# Recognition of a nucleoside 2-deoxyribosyltransferase by a minibinder

The target was nucleoside 2-deoxyribosyltransferase from Candidatus Nanohaloarchaea.

Target sequence: MKIYVGHSTDFNFEQELYQPLMHSRISDKHELILPHRSDFANSKGIIRECDLMLAEVSYPSTGLGIELGWAEEFKKDVICIHREGEKSSSAIQVVTGDVKIYRNEDEMIDVVADAV

Starting binder sequence: MKKELAKAIVDYAIENYKETIFYSDDAFEIEKAVDEIFEKYKDLLEYDVDYVMENFVIYGLVGERRSITEEELKERYIESLAEV

Backbone model:
Amino acid sequence: MKIYVGHSTDFNFEQELYQPLMHSRISDKHELILPHRSDFANSKGIIRECDLMLAEVSYPSTGLGIELGWAEEFKKDVICIHREGEKSSSAIQVVTGDVKIYRNEDEMIDVVADAV
Amino acid sequence: MKKELAKAIVDYAIENYKETIFYSDDAFEIEKAVDEIFEKYKDLLEYDVDYVMENFVIYGLVGERRSITEEELKERYIESLAEV
């Protein structure tokens, strides 16, 4: 599958999200689209062409919300993951139906691998 | 939030930013409009404004727009904000 990885920029996503995903069994089976490692100018078009959106929703942002809204408009499957802590908003649960909670890097990979 | 506040925010957003929020393909343009809307109301919010704004844009971009009346779309926006 082609998986778009959406996230806030308000955390160390390179170390906490990108590196774990790229060094996992997920990247062995799927193409990961990492928007802050490519020269993508048009996330709407990229999301329209992906098979699935993976969204890291621990750190809310308007930009991530816009991308989630586009994924829903295009009827894309959306998997949301959240670091253990404050609950995500109900709007995200409508887009995905359920948010996957993780506590550490290994658990993050497990919940994503089980859902894709 | 209370439905009265959610409705006020949505009414203001529709009156002043409808074209940008509904028809722009430019995420930065949409973000700017949303920031301006919520700058007006941020002191009335009981929740982190970033959560509220994220919630707002998700529901504003949702769905089969061809089957939704303007009133149904407005109700979606209000429901989204009221859940926060």

All structures and binding outcomes described here were predicted by computer, not measured.

## 1. D48S

Variant D48S showed a predicted loss in affinity against the starting binder, which served as the baseline. Binder loop residue D48 had no steady target contact, and the mutant could not be placed reliably, so the contacts did not explain the loss. The mutation was dropped.

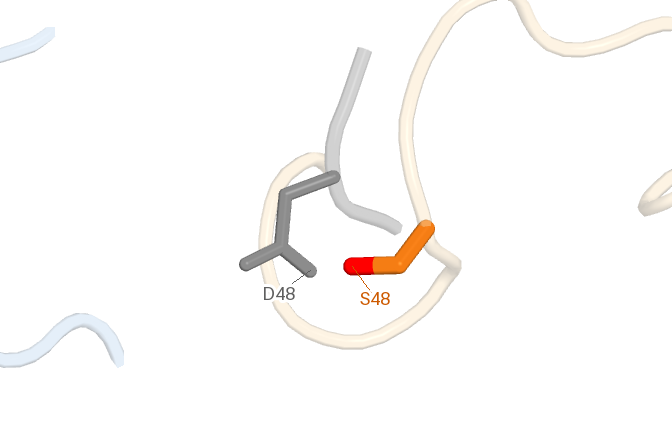
D48S laid onto the earlier pose, with the old side chain gray and the new one orange; target residues, blue in other close-ups, are too distant to appear. Only one of the repeated predictions is pictured each time, with dashes for its possible hydrogen bonds; a bond that most other predictions lack is treated as absent in the text.

## 2. E54G

Predicted binding after E54G was worse than that of the baseline. In binder helix 3, E54 had rested against target P60 and S61 and hydrogen-bonded to the S61 backbone. The mutant had no dependable binding mode, plausibly because glycine removed those contacts and loosened the helix. E54 stayed.

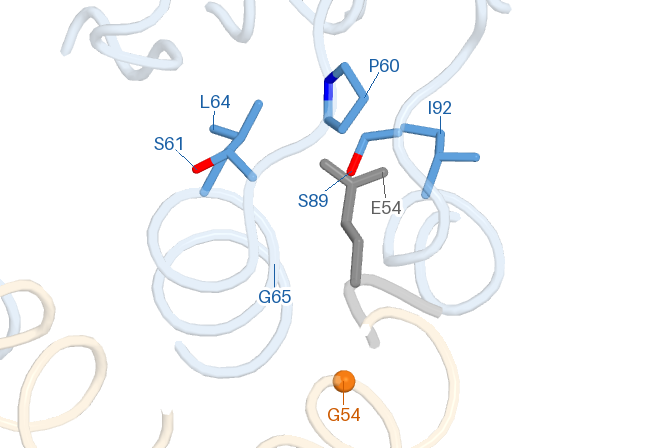
E54G beside target P60, S61, G65 and S89.

## 3. Y59K and L61M

In the Y59K, L61M mutant, predicted binding was preserved. On helix 3, Y59 had covered target A91 and V94, whereas lysine reached only V94. Methionine kept the contact of L61 with target I66 and exchanged G69 for W70. A salt bridge from binder E64 to target K75 also disappeared. Both long side chains may have supplied enough nonpolar surface to substitute, but neither was adopted.

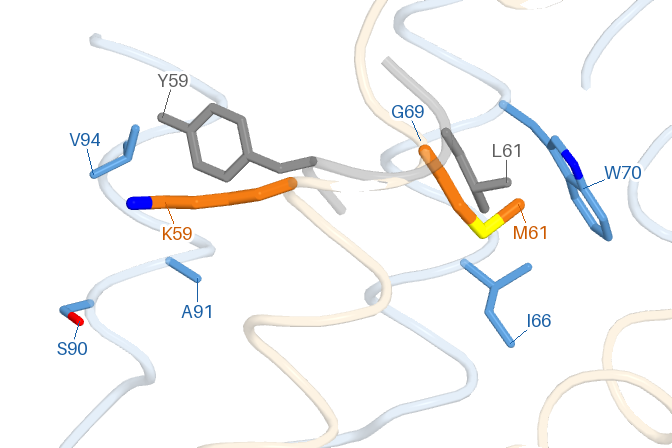
Y59K and L61M with target I66, G69, W70, A91 and V94.

## 4. I30L

The binder bearing I30L was predicted to engage the target about as tightly as the baseline. Leucine, on helix 2, touched target W70 as well as the original partner I66, and the binder shifted. Binder D25 traded its salt bridge to target K44 for backbone hydrogen bonds with S43 and K44, and binder A27 met target E67. Binder E54, however, lost its P60 packing and S61 hydrogen bond. Gains and losses apparently cancelled, and the baseline stood.

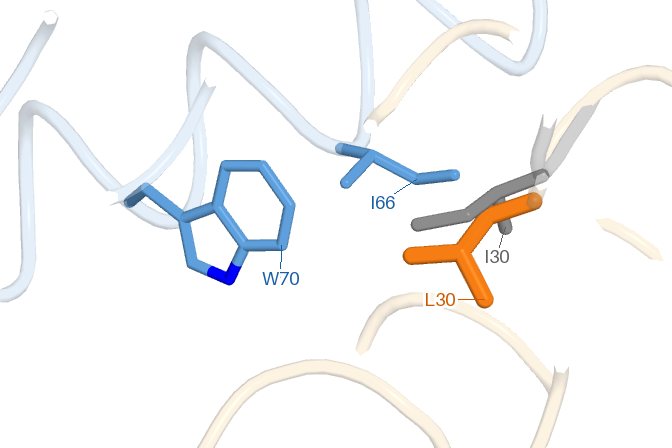
I30L near target I66 and W70, with the old binder laid onto the new pose.

## 5. L61E and E83K

Variant L61E, E83K showed essentially no change in computed affinity. Glutamate at 61 gave up target I66, kept G69 and hydrogen-bonded to W70, whose indole NH can donate to a carboxylate. Position 83, on helix 4, made no lasting contact in either form. Binder E54 gained a hydrogen bond to the target S90 backbone and binder I58 reached V94, while the E64 salt bridge was lost. Neither mutation was kept.

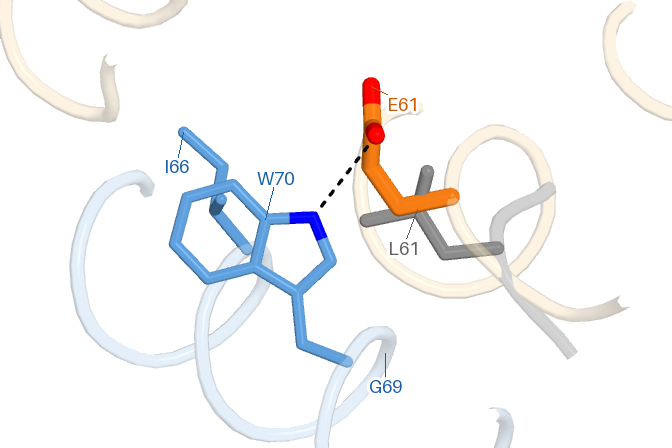
L61E with target I66, G69 and W70.

## 6. I58D

Modelled binding after I58D was weaker than that of the baseline. I58, on helix 3, had lain against target G65 and A91, small residues that let a branched side chain approach closely. No reliable complex emerged with aspartate, probably because this nonpolar patch could not repay the cost of stripping water from a charge. I58 was retained.

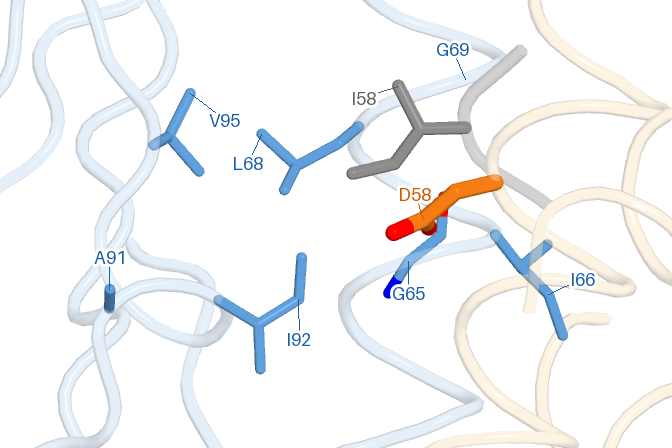
I58D among target G65, L68, A91 and I92.

## 7. Y47T and V57L

In the Y47T, V57L mutant, predicted binding was diminished, and the pair was discarded. Binder loop residue Y47 had no persistent partner, while V57, on helix 3, had fitted against target T62, G65 and I66. Leucine may have been too large there, but the mutant's placement was uncertain and an effect of Y47T could not be excluded.

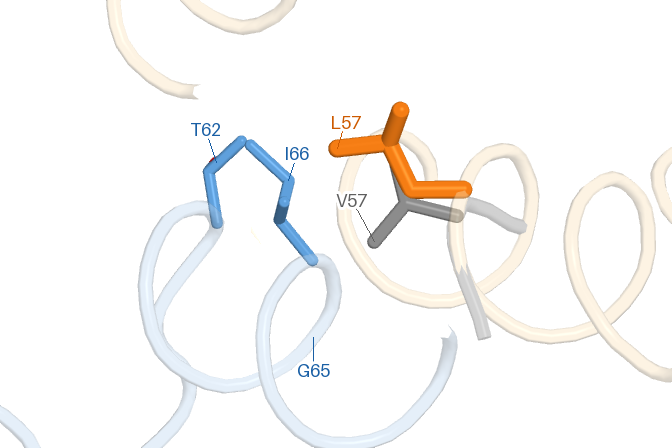
V57L against target T62, G65 and I66.

## 8. L61A

The binder bearing L61A was expected to hold the target about as tightly as the baseline. Alanine still touched target G69 but no longer reached I66. Together with the methionine and glutamate designs, this suggested that position 61 depended little on side-chain size or polarity. The baseline kept its leucine.

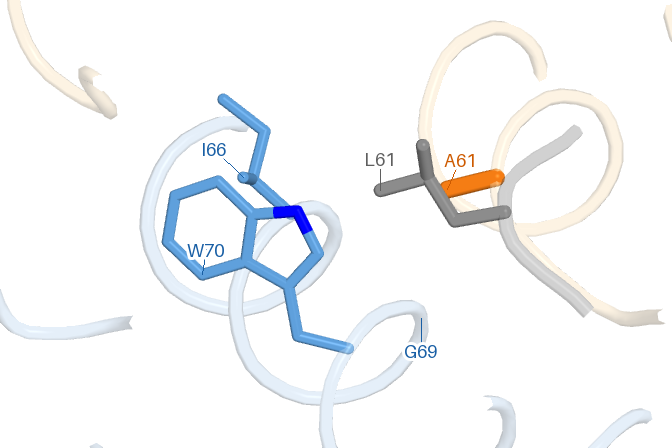
L61A beside target I66, G69 and W70.

## 9. Y51D and E54Y

Variant Y51D, E54Y gave no appreciable change in predicted affinity. Y51, on helix 3, had only grazed target P60, whereas aspartate formed a salt bridge with target K87. Tyrosine at 54 lost the hydrogen bond to S61 but extended its packing from target P60 and S61 to G65, S89 and I92. The broader packing, the new ion pair or both may have compensated. Neither mutation was carried forward.

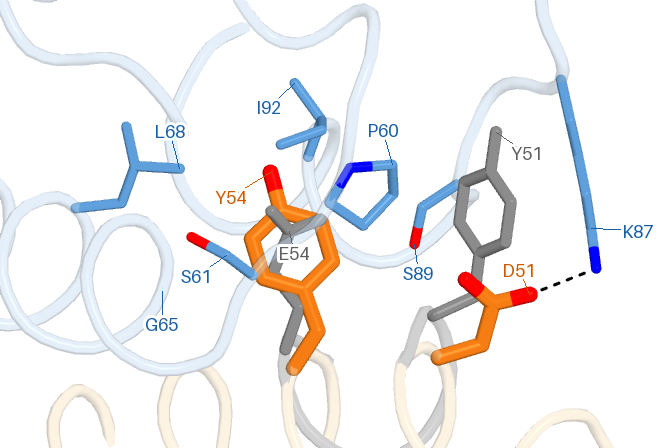
Y51D and E54Y with target P60, S61, G65, K87, S89 and I92.

## 10. E54R and N55Q

Computed binding after E54R and N55Q fell below that of the baseline, which remained in place. Next to E54 on helix 3, N55 had touched target A91 and hydrogen-bonded to its backbone and to S89. The mutant found no convincing orientation. Charge reversal at 54 or the extra methylene at 55 could have disturbed these closely spaced hydrogen bonds.

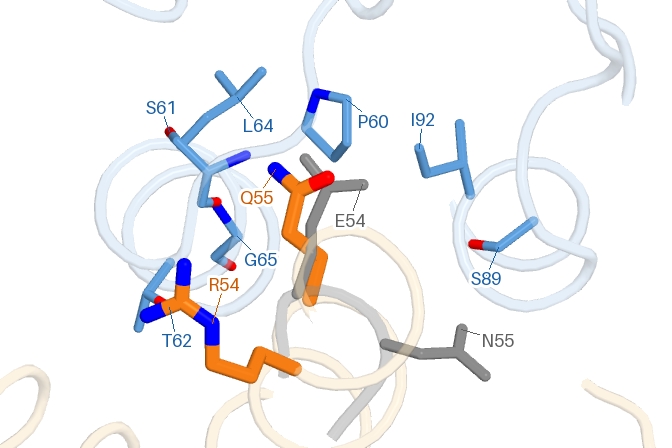
E54R and N55Q laid onto the earlier pose, near target P60, S61, S89 and I92.

## 11. A27D and V49P

In the A27D, V49P mutant, predicted binding was enhanced. A27, on helix 2, had leaned on target W70. Aspartate kept that contact and added a hydrogen bond to target S43, although it lay near the like charge of target E67. The binder's E64 salt bridge was lost. Position 49 had no steady contact before or after, but proline may have suited the start of helix 3. Either mutation could have been responsible, and both entered the new baseline.

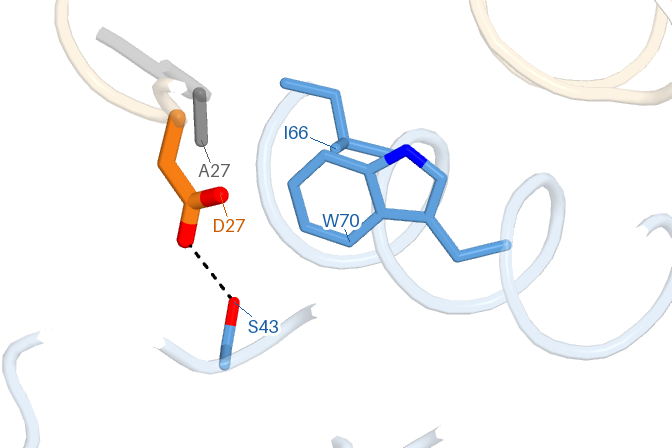
A27D with target S43, I66 and W70.

## 12. D25Y and Y51T

The binder bearing D25Y and Y51T was predicted to engage the target far less tightly than the new baseline. Binder loop residue D25 had formed a salt bridge with target K44, and Y51 now lay against target S89. Loss of the charge pair, the aromatic packing or both may explain why no trustworthy complex was found. Both mutations were dropped.

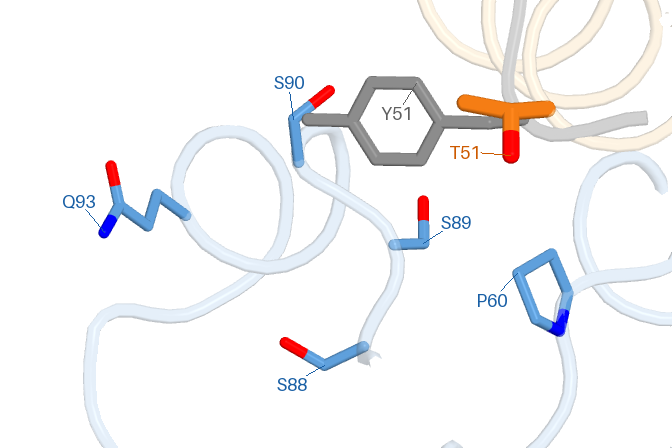
Y51T near target P60, S88, S89 and S90.

## 13. D25N and E31M

Variant D25N, E31M showed a large predicted loss in affinity and was set aside. Asparagine kept the size of D25 without the charge that paired with target K44, while methionine replaced a helix 2 glutamate lying against target T62. The mutant's position was unresolved. This design and the previous one both pointed to a role for the acid at 25, though neither isolated it.

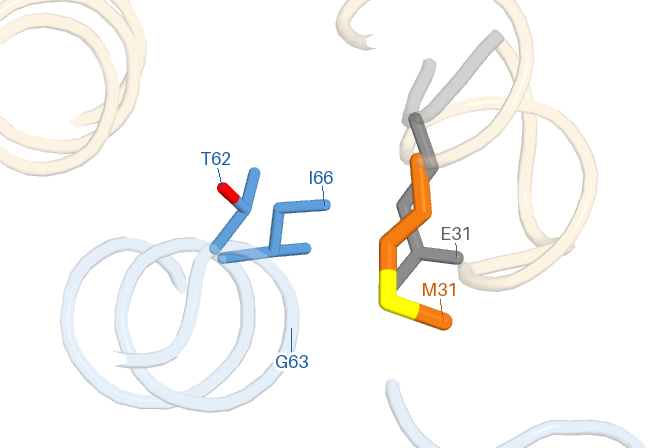
E31M beside target T62, G63 and I66.

## 14. Y51Q and I58N

Predicted binding after Y51Q and I58N was far worse than that of the baseline, which was retained. Binder Y51 had contacted target S89, and I58 had nestled among target G65, L68 and A91. The mutant could not be positioned with confidence. As with I58D, a polar group on this nonpolar patch was a likely cause, although Y51Q may have contributed.

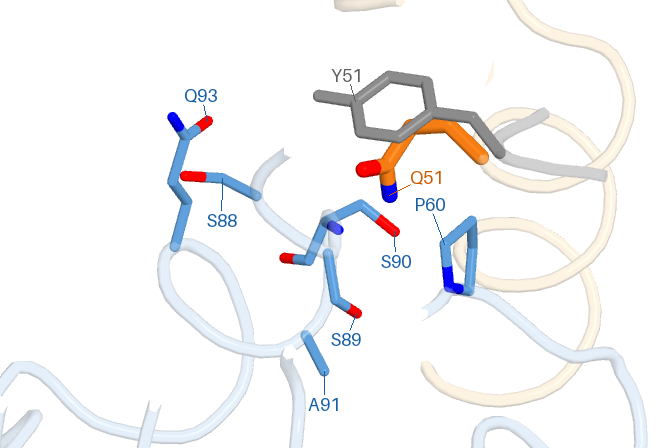
Y51Q laid onto the earlier pose, near target P60, S89, S90 and A91.

## 15. E54R and E64R

In the E54R, E64R mutant, computed binding was greatly diminished. Of these helix 3 residues, E54 had hydrogen-bonded to target S89 and the S61 backbone, while E64 no longer had a steady partner. No credible arrangement emerged. Arginine at 54, shared with design 10, was the likelier cause, since it cannot replace glutamate as a hydrogen-bond acceptor, but it was never tried alone. Both glutamates stayed.

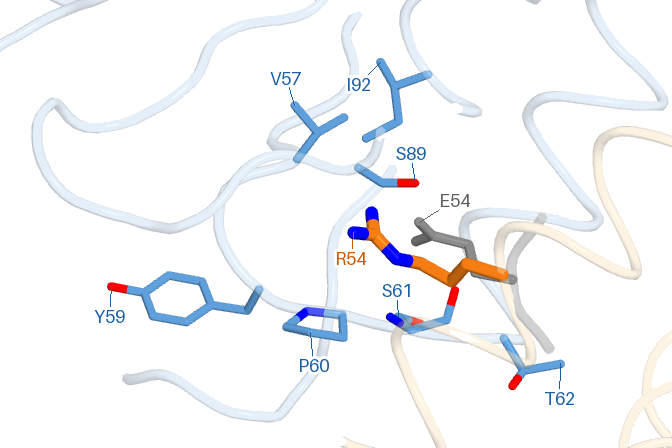
E54R among target P60, S61, T62, S89 and I92.

## 16. I68K

The binder bearing I68K was predicted to engage the target more tightly than the baseline, and replaced it. Neither side chain at this loop position made steady contact with the target. Binder D27 switched from packing against target W70 to hydrogen-bonding with it, and binder R65 settled against the same tryptophan. The benefit was presumably indirect, perhaps because lysine suited the loop better.

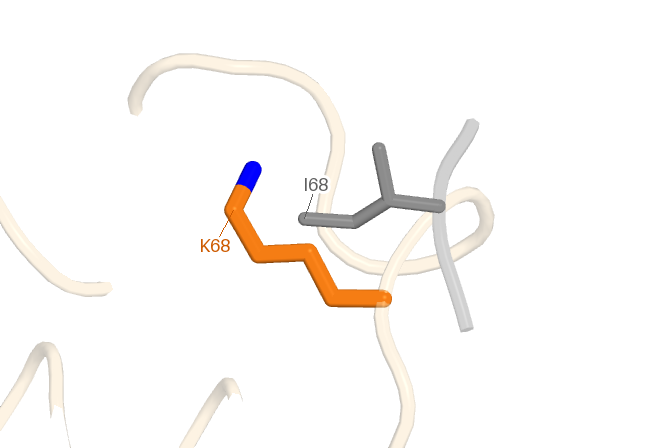
I68K, with no target residue near enough to be drawn.

## 17. Y12F and G63A

Variant Y12F, G63A showed a large predicted gain in affinity, and both mutations were kept. Position 12, on helix 1, had no steady target contact in either form. G63, on helix 3, had made a backbone hydrogen bond to target E72, which alanine lacked.

Elsewhere, binder D27 reverted from hydrogen bonding to packing with target W70, and binder E31 and N55 gained packing against target G63 and S89, respectively. Binder V57 left target T62, and binder R65 left W70. These exchanges did not readily explain so large a gain. Alanine may have steadied the helix, or phenylalanine the binder's core.

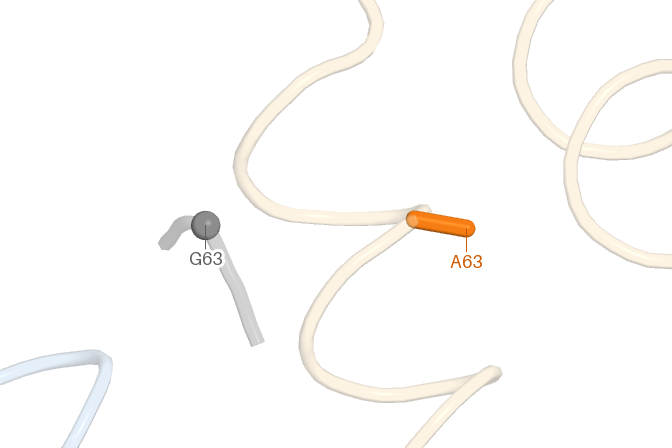
G63A with the old binder laid onto the new pose and no target residue close enough to show.

## What the predictions favored

Design 17 was the best overall, with predicted binding far better than at the start. It carried Y12F, A27D, V49P, G63A and I68K.

Final binder sequence: MKKELAKAIVDFAIENYKETIFYSDDDFEIEKAVDEIFEKYKDLLEYDPDYVMENFVIYGLVAERRSKTEEELKERYIESLAEV

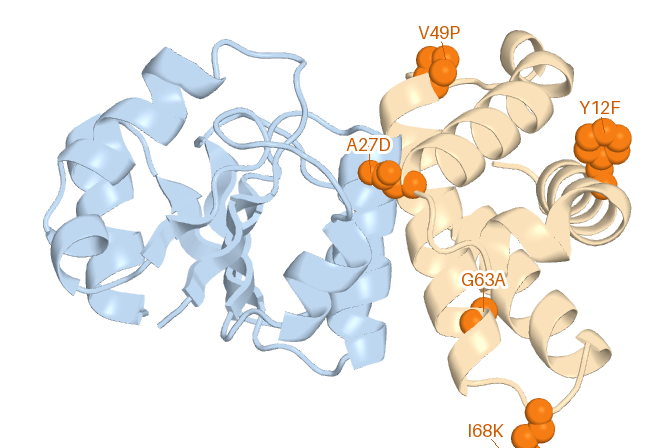
The final complex, with the target pale blue, the binder pale orange and the side chains changed from the start as orange spheres.

Binder helix 3 carried most of the interface. The predictions favored branched nonpolar side chains there, with V57 against target G65 and I66, and I58 against G65, L68 and A91. Beside them, binder E54 and N55 supplied hydrogen bonds around target S61 and S89 to A91, and binder R65 and R66 paired with target E72 in the final model. A second patch placed acidic binder D25 at target K44, D27 at S43 and W70, and E31 at T62.

Position 61 was permissive, as were 30 toward leucine and 59 toward lysine, and 54 accepted tyrosine alongside Y51D. The predictions disfavored polar residues at 58 and glycine at 54. On the evidence of paired mutations only, they also disfavored arginine at 54, longer side chains at 55 and 57, and loss of the acid at 25. Four of the five retained mutations made no steady target contact, which suggested a preference for preserving the central contacts while refining the scaffold that presents them.